Designing a minibinder against a CoA-binding domain

This site asks a binder to cover a strip of nonpolar and aromatic surface while accommodating the long, charged side chains around it. The target is a CoA-binding domain-containing protein from unclassified Bdellovibrionales, and the binder is a helical miniprotein of 67 residues. Every structure and outcome here comes from prediction, and nothing has been measured.

Target sequence: MADTHQLIKEVLTRYKKIAVVGLSSDANRPSFGVTRYLIEKGYDVVGVNPAEKTILERPCYESIDKVPAPLEIVDVFRNPKFVPDLVERLISLRPKVLWLQEGVGHPEAEKKARDAGIEVISNRCILKEHMRLIRD

Starting binder: NESKEDRAYRAYIRDAIVDVVKDLVKDDNNEERRKEFMEYAEEFKGYFSEEGKKIFLRKMEEYLAAN

Each mutant is compared with the parent sequence, meaning the best design so far. Swaps are always in the binder, whose first helix supplies most of the starting interface.

The first mutant is V20->A, at a helix 1 valine that rests against target K128, M131 and R132. Predicted affinity falls sharply, and the swap is dropped. The mutant cannot be placed reliably on the target, perhaps because alanine is too short to fill the space between those long side chains.

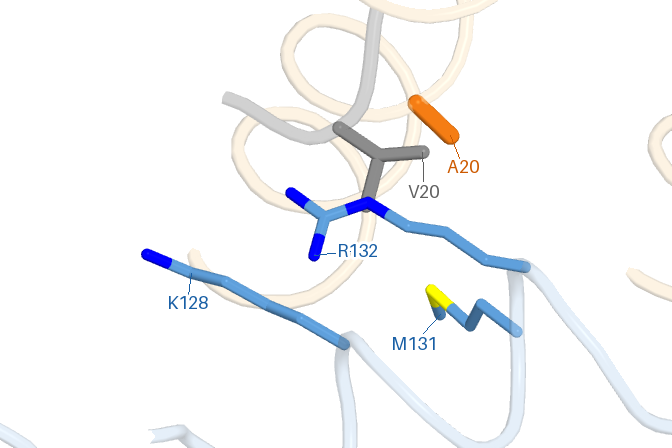
V20->A beside target K128, M131 and R132, with the old side chain gray, the new one orange and target residues blue. Throughout, dashed lines are the polar contacts of just the one model drawn; the text counts only contacts that most of the models share.

Y9->F removes the hydroxyl from a helix 1 ring that touches target G33, R36, Y37 and E40 and hydrogen bonds to E40. This is predicted to be beneficial, and the mutant becomes the parent sequence. Phenylalanine keeps all those neighbors except E40, and binder F56 now reaches target M131. The ring's packing seems to matter more than the hydrogen bond.

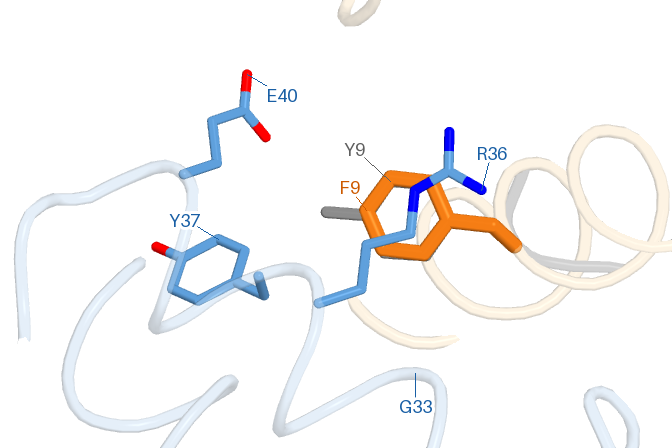
Y9->F with target G33, R36, Y37 and E40.

Next come E43->L and Y47->L in helix 2, with F56->Y in helix 3. The glutamate has no lasting target contact, while both rings touch target M131. Predicted affinity rises, and all three swaps carry forward. L43 meets target R135, L47 and binder I13 meet target Y37, and Y56 leaves the interface. Binder K53 loses a salt bridge to target E40 but also escapes the like charge of target K41. Broader nonpolar packing may explain the gain, though no single swap can be credited.

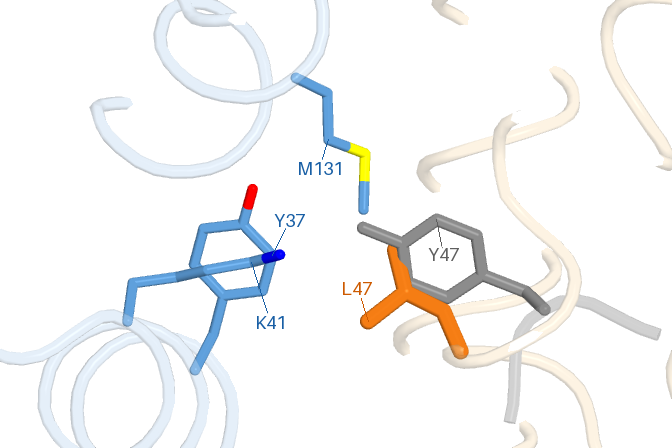
Y47->L with target Y37, K41 and M131.

Another mutant combines Y12->H, A41->F and L47->Y. In the parent sequence, Y12 on helix 1 covers target P30, G33, V34 and L127, A41 on helix 2 has no stable contact, and L47 touches target Y37. It is predicted to bind better and becomes the parent sequence. H12 retains only target P30 and G33, F41 stays off the target, and Y47 keeps target Y37 while hydrogen bonding to target K41. That bond plausibly helps, but its effect is not isolated.

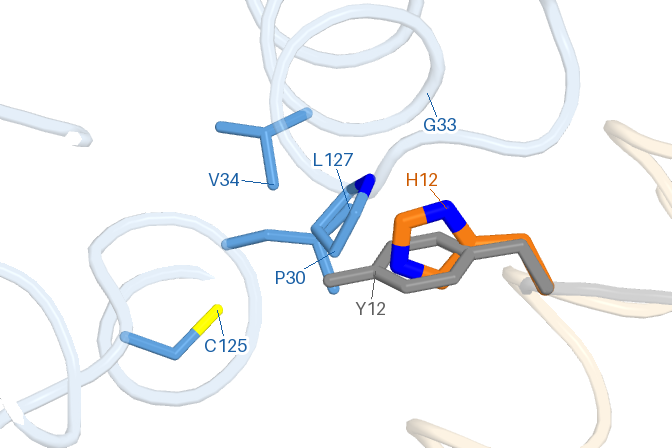
Y12->H with target P30, G33, V34, C125 and L127.

E5->N, A8->I and F9->R alter the start of helix 1. E5 lies against target A27 and F32, A8 against target A27, and F9 against target G33, R36, Y37 and, by now, E40 again. Predicted affinity decreases greatly, so the parent sequence stays. No dependable binding arrangement emerges. Replacing a ring with a positive charge beside target R36 is one suspect, and crowding from isoleucine is another.

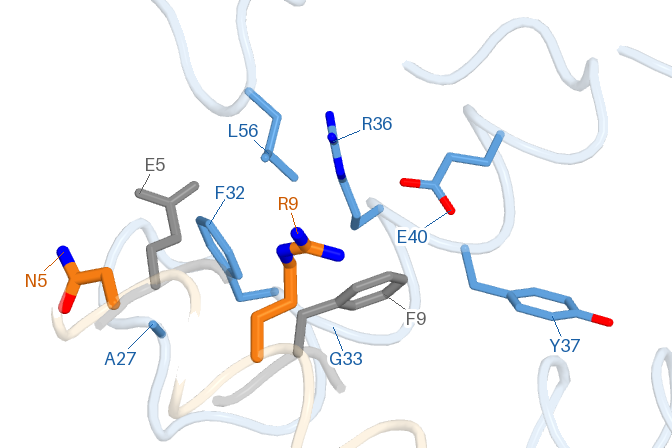
F9->R and E5->N with target A27, F32, G33, R36, Y37 and E40.

L24->F enlarges a helix 1 residue that leans on target R132. The swap is predicted to be deleterious and is not kept. Phenylalanine touches the same arginine, so the contacts do not explain the loss.

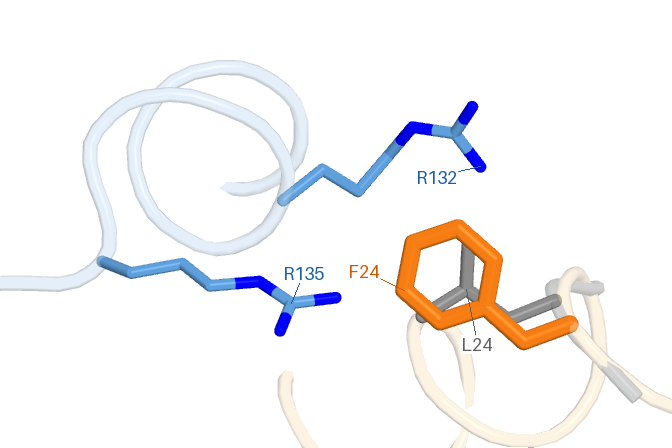
L24->F with target R132 and R135.

The next mutant carries D6->T and A16->G in helix 1 and Y40->V in helix 2. D6 forms a salt bridge with target R36, A16 sits against target K128 and M131, and Y40 touches target R135. Predicted affinity falls steeply, and the swaps are discarded. The modelled complex is too uncertain to read. Threonine removes a charge, glycine tends to loosen helices and valine has less reach, so any of them could contribute.

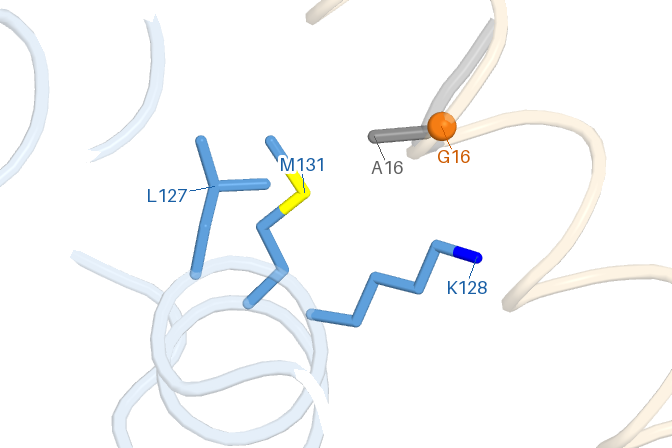
A16->G, laid onto the earlier design's pose, with target L127, K128 and M131.

I13->L, D23->E and L57->F come together. On helix 1, I13 touches target Y37 and M131 and D23 pairs with target R132, while L57 on helix 3 has no regular partner. The combination is predicted to be neutral, and the parent sequence is retained. L13 keeps both neighbors, neither E23 nor F57 holds a target contact, and binder Y47 slips off target Y37. The salt bridge seems dispensable in this setting.

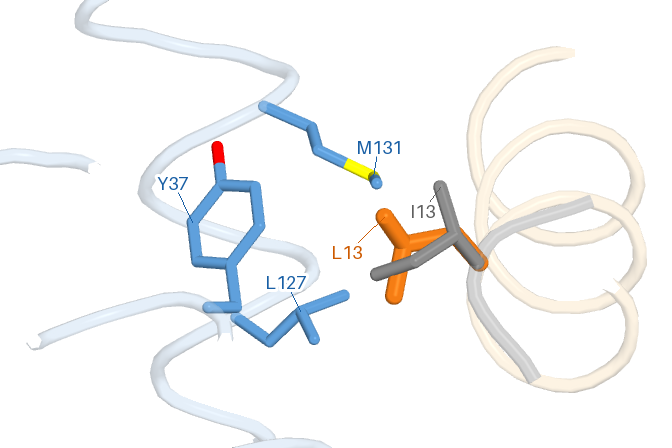
I13->L with target Y37, L127 and M131.

F9->Y returns the hydroxyl to the ring lying on target G33, R36, Y37 and E40. Predicted affinity is essentially unchanged, so F9 stays. Tyrosine keeps the packing and hydrogen bonds to target E40 and the backbone of target Y37, while binder E5 gains a salt bridge to target R36. Such polar contacts may only repay the cost of shedding water. The earlier advantage of phenylalanine appears to depend on the surrounding sequence.

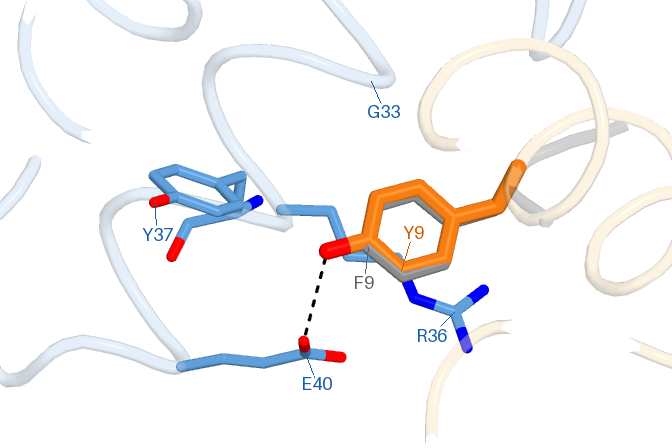
F9->Y with target G33, R36, Y37 and E40.

F9->Q, H12->Y and L43->W change that same ring, the histidine on target P30 and G33, and the leucine on target R135. This mutant is predicted to bind much worse and is set aside. Q9 and W43 hydrogen bond to the target backbone at G33 and R135 respectively, and Y12 regains target V34 and L127. However, both Q9 and binder Y47 lose their packing on target Y37, which suggests that added hydrogen bonds cannot replace cover for that ring.

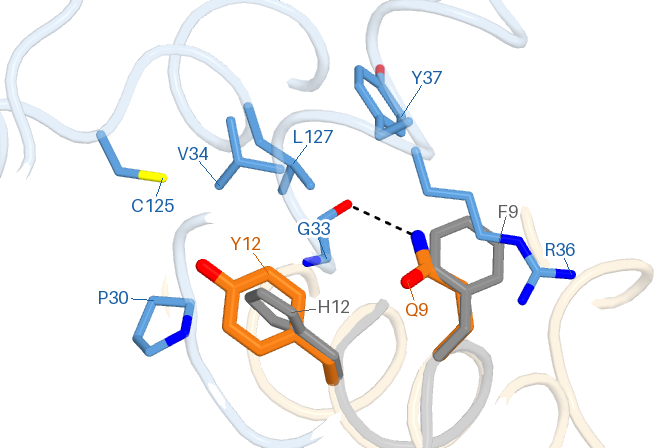
F9->Q and H12->Y with target P30, G33, V34, R36, Y37 and L127.

F9->D, H12->Y and Y40->E again replace the two rings by target G33, now along with the tyrosine on target R135. Predicted affinity decreases sharply, leaving the parent sequence in place. There is no trustworthy model of the bound mutant. Acids might seem suited to the target's arginines, but they probably give up too much aromatic packing and are costly to bury.

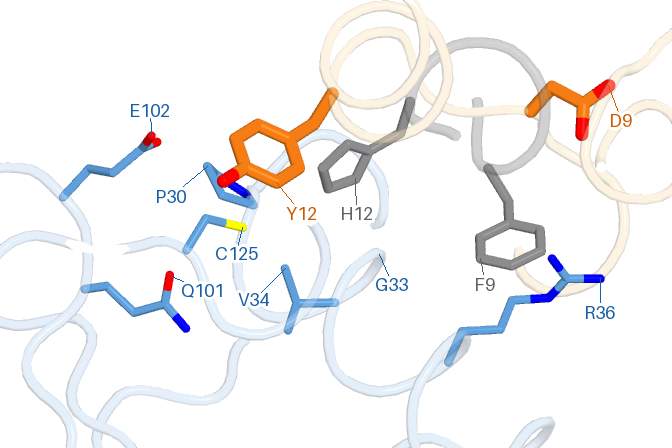
H12->Y and F9->D with target P30, G33, V34, R36, Q101 and E102.

On helix 2, the next swaps are E39->D, Y40->W and F44->S. E39 makes a salt bridge with target R135, Y40 lies against that arginine, and F44 touches target M131. They are predicted to be strongly deleterious and are dropped. D39 only grazes target R135, W40 just brushes target M131, and S44 has no consistent contact. Binder Y47 also loses target Y37 and K41, so this helix seems to disengage broadly.

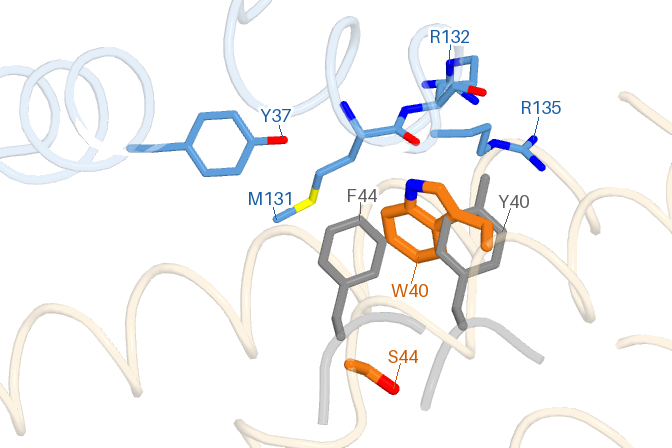
Y40->W and F44->S with target Y37, M131, R132 and R135.

Y47->P replaces the helix 2 tyrosine that rests on target Y37 and hydrogen bonds to target K41. Predicted affinity falls a long way, and tyrosine stays. Proline makes no lasting contact, binder Y40 and L43 lose target R135, and binder A16 loses target K128. Proline lacks the backbone NH that a helix uses, so a distortion may spread the damage beyond the missing ring.

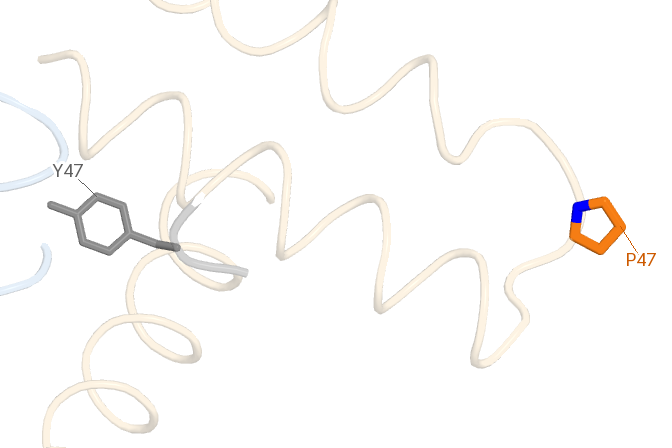
Y47->P, with the old binder laid onto the new pose and no target residue near enough to draw.

E5->G removes a helix 1 side chain that lies against target A27 and F32. The swap is predicted to be neutral and is not adopted. Glycine only skims target A27 and R36, suggesting that packing at this end of the helix contributes little.

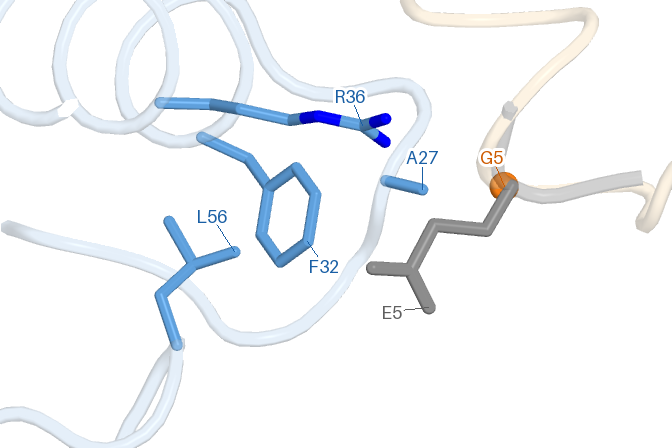
E5->G with target A27, F32, R36 and L56.

Further along helix 1 are I17->R, D23->E and L24->N. I17 touches target M131, while D23 pairs with target R132 and L24 leans on it. The mutant is predicted to bind far worse, so the parent sequence stands. R17 still reaches target M131, E23 bridges target K128 and R132 but approaches the like-charged target E102, and N24 hydrogen bonds to target R132. Binder L43, F44 and Y47 all lose packing, so the more polar face may unsettle helix 2.

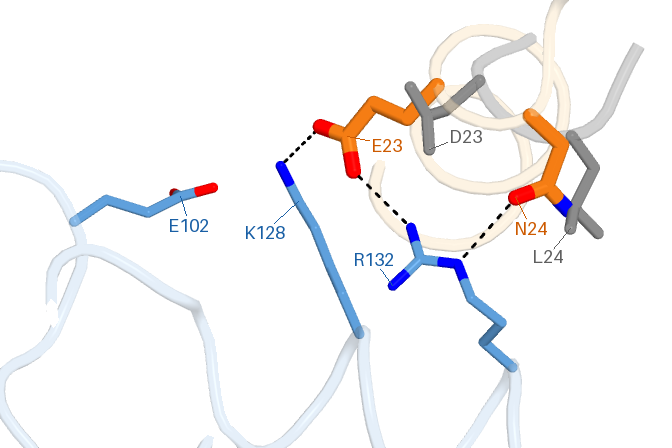
D23->E and L24->N with target E102, K128 and R132.

H12->Y, I17->F and D19->E enlarge three helix 1 residues. H12 touches target P30 and G33, I17 touches target M131, and D19 both lies against target K128 and pairs with its charge. Predicted affinity decreases greatly, and none is kept. Y12 adds target V34 and L127, F17 stays on target M131 and E19 keeps the salt bridge, but binder Y40, L43 and F44 lose their packing. Extra bulk at position 17 may push helix 2 away.

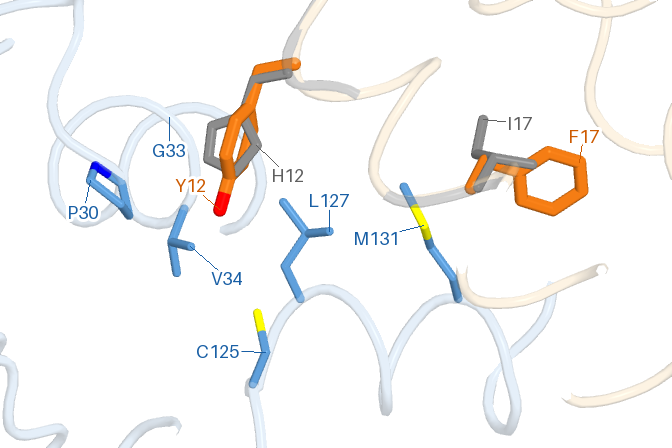
H12->Y and I17->F with target P30, G33, V34, L127 and M131.

The best design overall is the fourth mutant, which is predicted to bind far better than the start and has a confidently modelled interface. Its net swaps are Y9->F, Y12->H, A41->F, E43->L and F56->Y, with position 47 back at tyrosine.

Final binder: NESKEDRAFRAHIRDAIVDVVKDLVKDDNNEERRKEFMEYFELFKGYFSEEGKKIYLRKMEEYLAAN

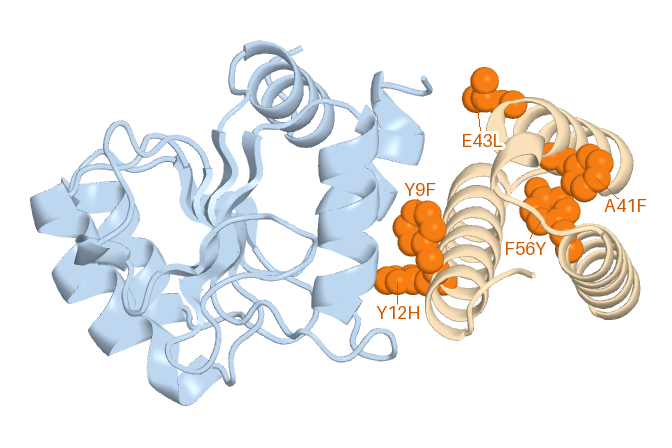
The final complex, with the target pale blue, the binder pale orange and side chains that differ from the start as orange spheres.

The predictions favor a binder that lays two helices on this target. On helix 1, they favor an aromatic ring at position 9 over target G33, R36 and Y37, and aliphatic residues at 13, 16, 17 and 20 around target M131. Single swaps support valine over alanine at 20 and leucine over phenylalanine at 24. Histidine at 12 belongs to the best design, though it is never tested alone. Binder D6, D19 and D23 complement target R36, K128 and R132.

On helix 2, the favored arrangement puts E39, Y40 and L43 around target R135, F44 on target M131, and Y47 against target Y37 and K41. The predictions argue against proline at 47 and, from combined swaps only, against glutamine or a charge at 9, a large residue at 17 and glycine at 16. Above all, they favor preserving the packing of both helices over adding hydrogen bonds or salt bridges at its expense.